# Fitting a helical minibinder to a DUF3052 protein

The target is a DUF3052 domain-containing protein from Pseudomonadota, and the binder is a 65-residue miniprotein. All structures and binding effects described here are computed, not measured.

Target sequence: MGHEESRLAGNTAATSGTAGYSGKPLASKLGLGRGQAAALLGVPDTIGDIHGFDGFASVALALPETSRRAFDYVHLFVTERAALEAVAVRLLGVLKPDGMLWISWPKKSSRVPTDVTEDVLREILLPTGLVDVKVCAVDEIWSGLKFVIRKELRGAL

Starting binder: SLEEIIEELKKMIKELGDMMIYALKKYRESEKGSEEAEKYAEMFIKLFFMQNKVEKILEEVEKLQ

The two are predicted to dock like this:
């Protein structure tokens, strides 16, 4: 129980920069919660607030081929619109009716090459019955846009 | 057999998914804001509802195993 028993020591870390920088922990901004089934798709290893979140009931790093309505939280990182287009129907299919889909793409300031913008995400996903409900920065490189299944469609699921 | 019905339902779910992919492809090829684009988006939603109904039927049939 060596490092696991140091949980109180971790709670004493300085927090002044966090309050001034983001205002909230990333896990809170993303709506991560205890008991969620999560799919983490291309999430960079450097984003410890996602990979280190210990409340998930399960974590998949790839979508299972036959999953239906399996996930509370799906987070896809993309740099190419074609990659999102190729998986859009599958992403809709694996999401629980009350689940959330986060799509992350590079900020302009990151200088990471991309043809993905916030508007591109809407163009690809809104016709599928998903609707965007929240935007946030994930880190200095990545933005995130939260999609949910439109409320009127959930009742039929 | 029950197994045969289950396999047919799974095939239907896959085929409806393929039709949804096709509808989105046609939506993307259509002029933005056009009546054609609107029809393909509507078609996608109808197929989504149909696929969900078949999925629920599959769940009920699987309970008989």
């Amino acid at each position: 129980m060596g490092h696991e028993e140091s949980r109180l020591a971790g709670n004493t870390a300085a927090t002044s920069g966090t309050a001034g920088y983001s205002g909230k922990p990333l896990a809170s901004k993303l709506g991560l919660g205890r008991g969620q089934a999560a799919a983490l798709l291309g999430v960079p290893d450097t984003i410890g607030d996602i990979h280190g979140f210990d409340g998930f009931a399960s974590v998949a790093l790839a979508l299972p081929e036959t999953s239906r309505r399996a996930f509370d939280y799906v987070h896809l990182f993309v740099t190419e619109r074609a990659a999102l287009e190729a998986v859009a129907v599958r992403l809709l299919g694996v999401l629980k009716p009350d689940g959330m889909l986060w799509i992350s793409w590079p900020k302009k300031s990151s200088r990471v090459p991309t043809d993905v913008t916030e508007d591109v995400l809407r163009e690809i996903l809104l016709p599928t019955g998903l609707v965007d409900v929240k935007v946030c920065a994930v880190d200095e490189i990545w933005s995130g846009l939260k999609f949910v299944i439109r409320k009127e469609l959930r009742g039929a699921l | 057999s029950l197994e045969e019905i289950i396999e047919e339902l799974k095939k239907m779910i896959k085929e409806l998914g393929d039709m949804m992919i096709y509808a989105l492809k046609k939506y993307r090829e259509s002029e933005k804001g056009s009546e054609e684009a609107e029809k393909y988006a509507e078609m996608f939603i109808k197929l989504f509802f149909m696929q969900n109904k078949v999925e629920k039927i599959l769940e009920e049939v699987e309970k008989l195993q």

The binder lays two helices against the target. On helix 1, M20 and I21 meet target V89, L24 and Y27 reach target P127, and R28 rests on target E85. Loop residue K32 forms a salt bridge with target E123. On helix 2, F44, I45, F48 and F49 cover a largely nonpolar surface, while N52 and K56 hydrogen-bond to the target's C-terminal backbone.

Each step modifies the current lead, the best design so far. Residues numbered 65 or higher below are the target's, and the rest are the binder's.

## Step 1: F44N

Asparagine replaces F44, whose ring lies against target V89, L92 and T128. Predicted binding is reduced, and the substitution is dropped. N44 hydrogen-bonds to the backbone of P127, which apparently cannot repay the lost hydrophobic packing.

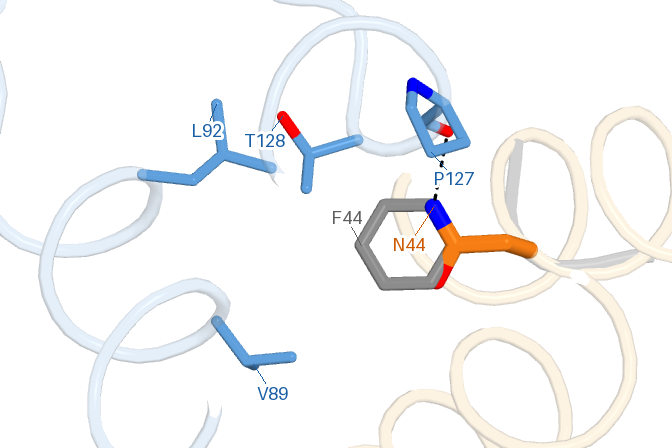
F44N is shown with the old side chain in gray, the new one in orange, and target V89, L92, P127 and T128 in blue. Only one of the repeated predictions is pictured each time, with dashes for its possible hydrogen bonds; the discussion ignores those that don't recur across predictions.

## Step 2: A41F, I45K, E55D and K56V

Along helix 2, A41 grazes target P127, I45 meets L153, E55 meets R68, and K56 hydrogen-bonds to the A156 and L157 backbone. Replacing all four is predicted to be severely damaging, so the starting design stays. No reliable pose emerges to show which substitution is responsible.

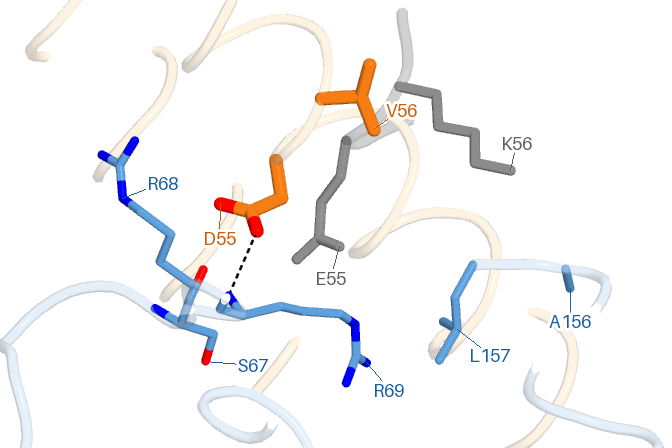
E55D and K56V appear with target R68, R69, A156 and L157.

## Step 3: A41Q

Glutamine replaces A41, which hardly reaches target P127. The substitution is predicted to be advantageous and enters the current lead. Q41 sits against the proline ring, although binder L24 loses its contact there. The longer, flexible side chain probably fills space that alanine leaves open.

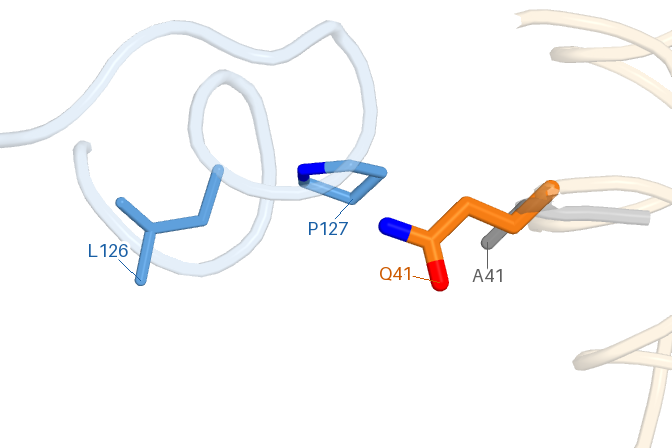
A41Q is drawn beside target L126 and P127.

## Step 4: F44V

Valine takes the place of the ring spanning target V89, L92 and T128. This is a poorer predicted binder and is set aside. V44 only brushes P127 and T128, and new salt bridges elsewhere do not compensate. Position 44 seems to need reach as well as hydrophobicity.

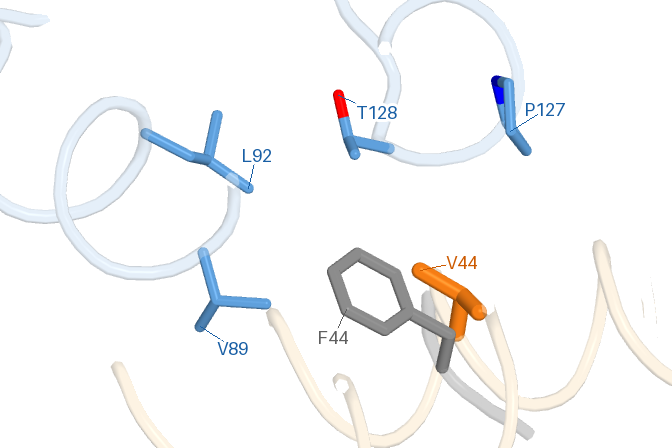
F44V is shown with target V89, L92, P127 and T128.

## Step 5: N52D

N52, which touches target L157 and hydrogen-bonds to the A156 backbone, becomes aspartate. Predicted binding is essentially unchanged, and the current lead stands. D52 exchanges the hydrogen bond for a salt bridge with R69, plausibly an even trade.

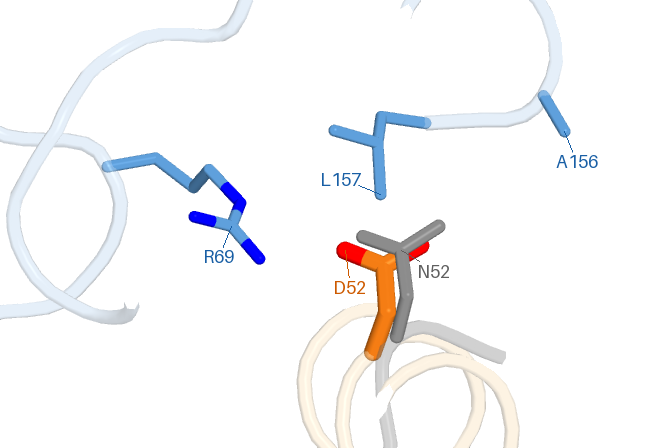
N52D appears with target R69, A156 and L157.

## Step 6: G17E and N52D

G17 on helix 1, barely in contact with target V89, becomes glutamate, while N52, beside A156 and L157, again becomes aspartate. The pair is predicted to be tolerated, without gain, and is not kept. E17 hydrogen-bonds to S67 and D52 pairs with R69, but losses such as binder K56's bond to A156 may offset this.

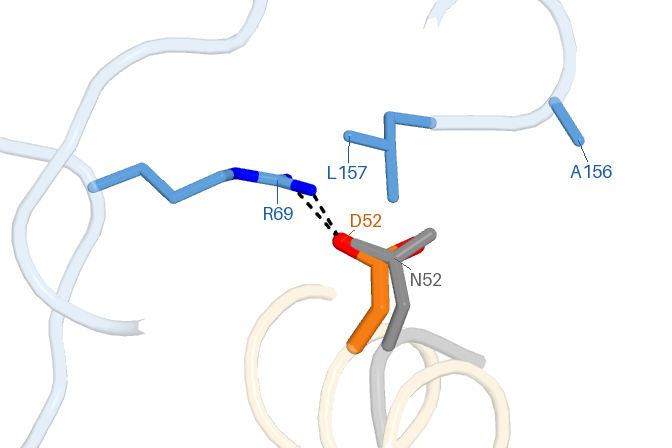
The N52D site of this pair is shown with target R69, A156 and L157.

## Step 7: R28F, Q41V, F44Y and K56R

In the current lead, R28 engages target E85, Q41 meets P127, F44 covers V89, L92 and T128, and K56 holds the C-terminal backbone. With all four replaced, predicted binding is sharply reduced, and none is kept. The variant has no dependable pose, leaving the cause unresolved.

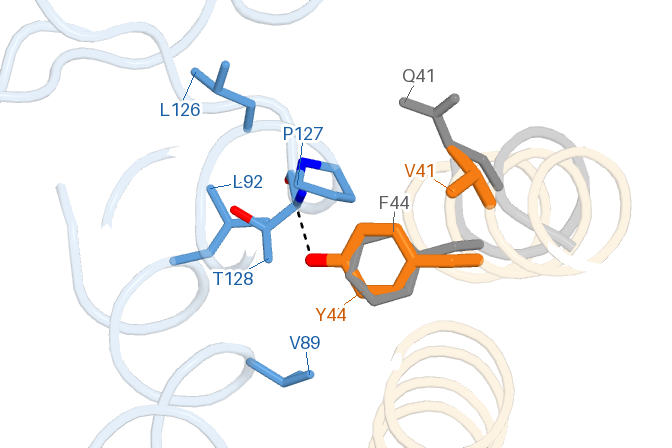
F44Y and Q41V appear with target V89, L92, P127 and T128.

## Step 8: F48N and F49R

Polar residues replace two helix 2 rings: F48, against target L92, L153 and L157, and F49, against L153 and A156. The pair is predicted to be damaging and is discarded. Both new side chains make only glancing contact, suggesting a loss of hydrophobic burial.

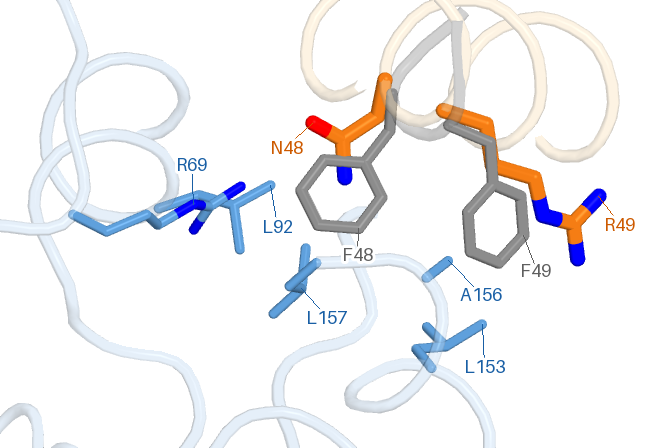
F48N and F49R are drawn with target R69, L92, L153, A156 and L157.

## Step 9: Q41F

Phenylalanine replaces the glutamine resting on target P127. The variant is a far poorer predicted binder, so Q41 stays. No trustworthy pose is available, but a site that accepts alanine and glutamine may lack room for a rigid ring.

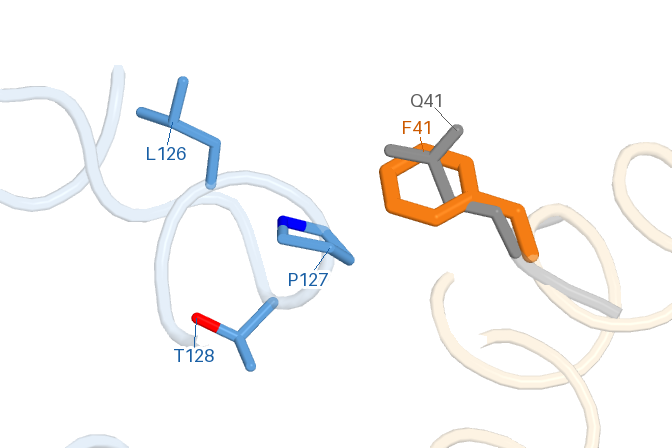
Q41F is laid onto the earlier design's pose beside target L126, P127 and T128.

## Step 10: F49M

F49, lying on target L153 and A156, becomes methionine. Predicted binding holds level, and the current lead remains. M49 keeps only the A156 contact, so this ring appears dispensable.

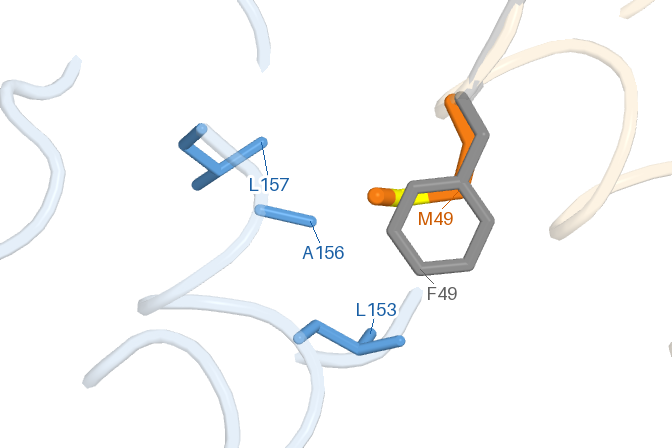
F49M is shown with target L153, A156 and L157.

## Step 11: L58R

Late in helix 2, arginine replaces L58, which skims target R68. The substitution is predicted to be tolerated but is not adopted. R58 finds no lasting partner, and there was probably little contact to lose.

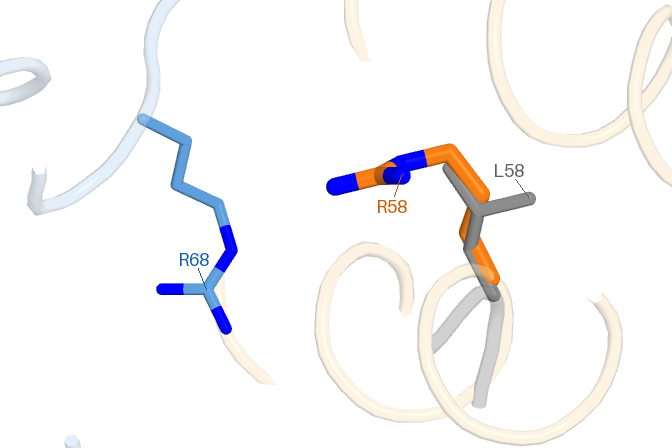
L58R appears with target R68.

## Step 12: R28K and F44L

Lysine replaces R28, beside target E85, and leucine replaces F44, over V89, L92 and T128. Predicted binding is greatly reduced, and both are dropped. K28 pairs with E85 but approaches the positive R81, while L44 touches P127 and T128 and loses V89 and L92. Repulsion and lost packing could both contribute.

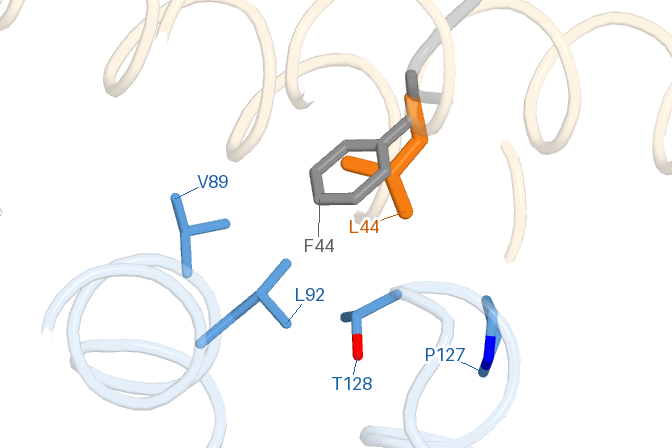
F44L is drawn with target V89, L92, P127 and T128.

## Step 13: E62D

E62, near the binder's end and without a stable target partner, is shortened to aspartate. Predicted binding is about the same, and E62 stays. D62 is equally unengaged, which likely explains the indifference.

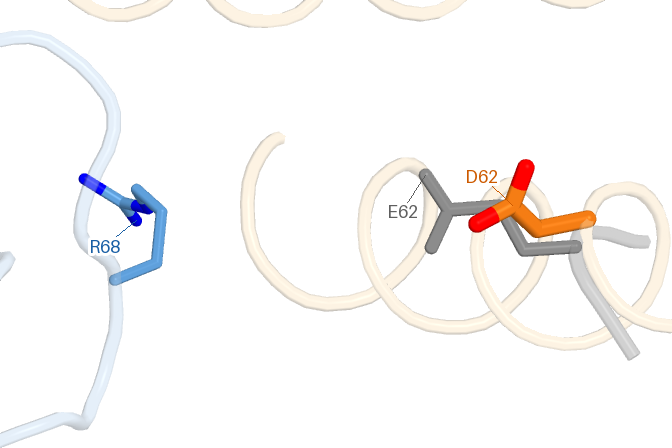
E62D is shown with target R68.

## Step 14: R28L and F49L

Leucines replace R28, which touches target E85 and bonds to its backbone, and F49, on L153 and A156. Predicted binding is improved, and both join the current lead. L28 nestles against E85, E123 and I124, whereas L49 scarcely meets the target. Binder E62 also gains a salt bridge with R68. Broader packing at position 28 is a plausible reason, though neither substitution is tested alone.

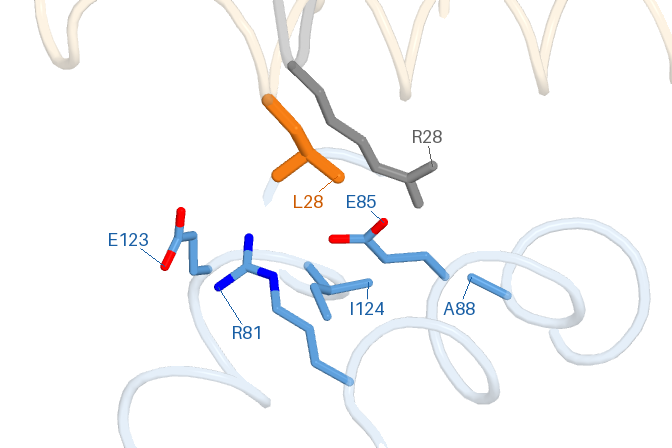
R28L appears with target R81, E85, A88, E123 and I124.

## Step 15: G17E, I21N, N52D and E55L

Beforehand, G17 grazes target V89, I21 rests on it, N52 touches L157, and E55 lies along R68. The combination is a better predicted binder and becomes the current lead. E17 and D52 form salt bridges with R90 and R69, respectively, while N21 and L55 retain their predecessors' partners. Charge pairing may help, but G17E with N52D was neutral in step 6, so the accompanying substitutions or the changed background probably matter.

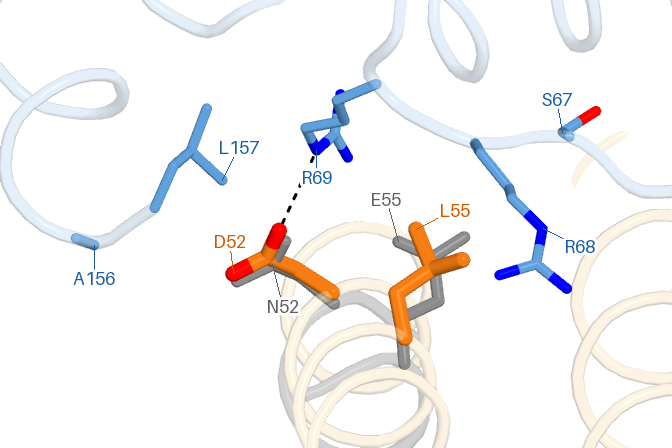
N52D and E55L are drawn with target R68, R69, A156 and L157.

## Step 16: K32R

Arginine replaces the loop lysine that pairs with target E123. Predicted binding is effectively unchanged, and K32 is retained. R32 makes only faint contact with E123, suggesting that this salt bridge contributes little.

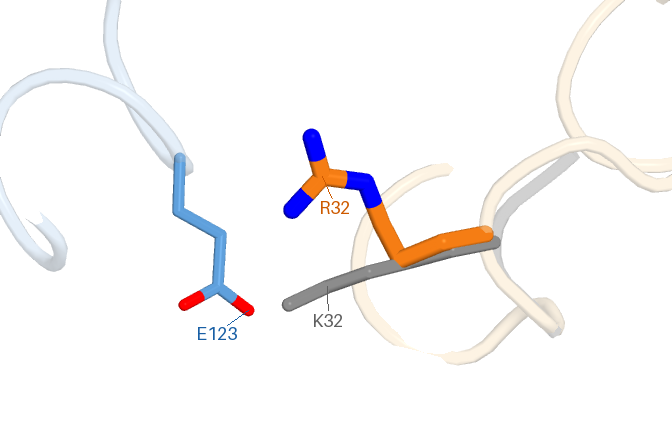
K32R is shown beside target E123.

## Step 17: K10R, E17R, L24R and E62P

K10 lies near target R68, E17 pairs with R90, L24 touches T128, and E62 pairs with R68. The four substitutions are predicted to be strongly damaging and are rejected. R17 bridges to target E65 but faces the like charge of R90, R24 shifts to A88 and P127, and R10 and P62 have no stable partners. Repulsion, weaker packing by binder L28 and proline's disruption of the helix are all possible causes.

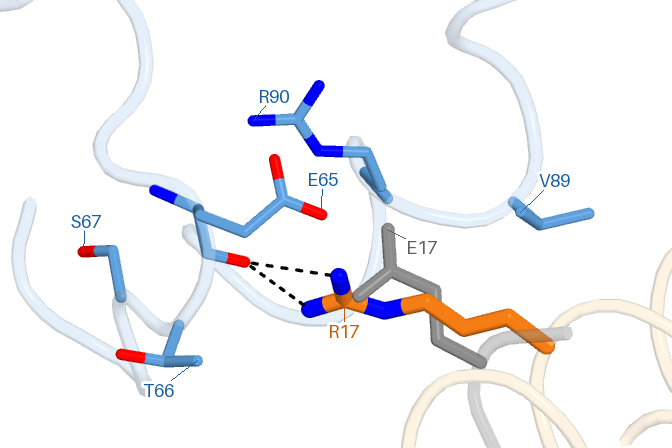
E17R appears with target E65, T66, S67, V89 and R90.

## Step 18: F48N

Asparagine replaces F48, now against target R69, L92 and L157. Predicted binding is reduced, so phenylalanine stays. N48 barely reaches those residues, and binder E17 loses its bridge to R90. This single substitution supports the inference that the ring supplies useful packing.

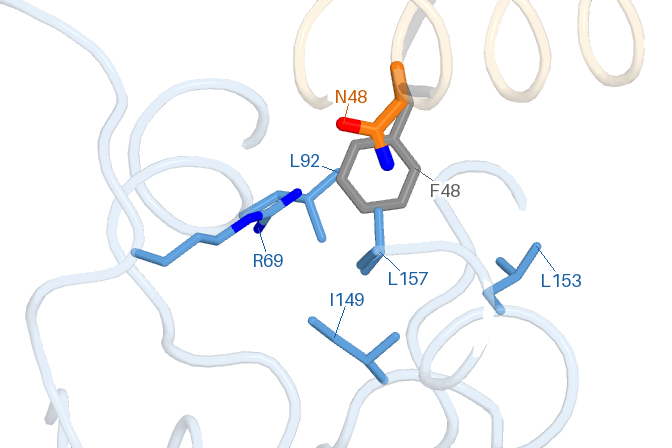
F48N is drawn with target R69, L92, I149, L153 and L157.

## The final design and what the target favors

The best design is that of step 15, a far better predicted binder than the start, with a confidently modelled interface. It carries G17E, I21N, R28L, A41Q, F49L, N52D and E55L.

Final binder: SLEEIIEELKKMIKELEDMMNYALKKYLESEKGSEEAEKYQEMFIKLFLMQDKVLKILEEVEKLQ

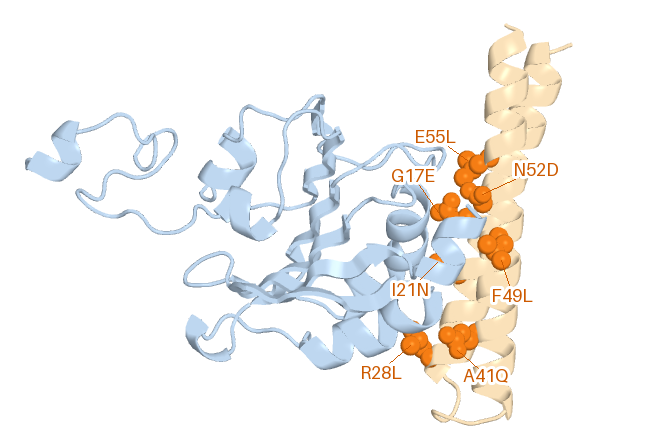
The final complex shows the target in pale blue, the binder in pale orange, and side chains that differ from the start as orange spheres.

The predictions favor an aromatic center, with binder F44 over target V89, L92 and T128, and F48 against R69, L92 and L157. Beside it, they favor glutamine at position 41 against P127, while position 49 accepts methionine or leucine. Leucines at 28 and 55, and acidic residues at 17 and 52 facing target R90 and R69, are favored within combinations, with no individual benefit established. Positions 32, 58 and 62 tolerate the single substitutions tried.

The predictions argue against smaller or polar side chains at 44, asparagine at 48 and phenylalanine at 41. More tentatively, they discourage placing positive charge opposite the target's arginines.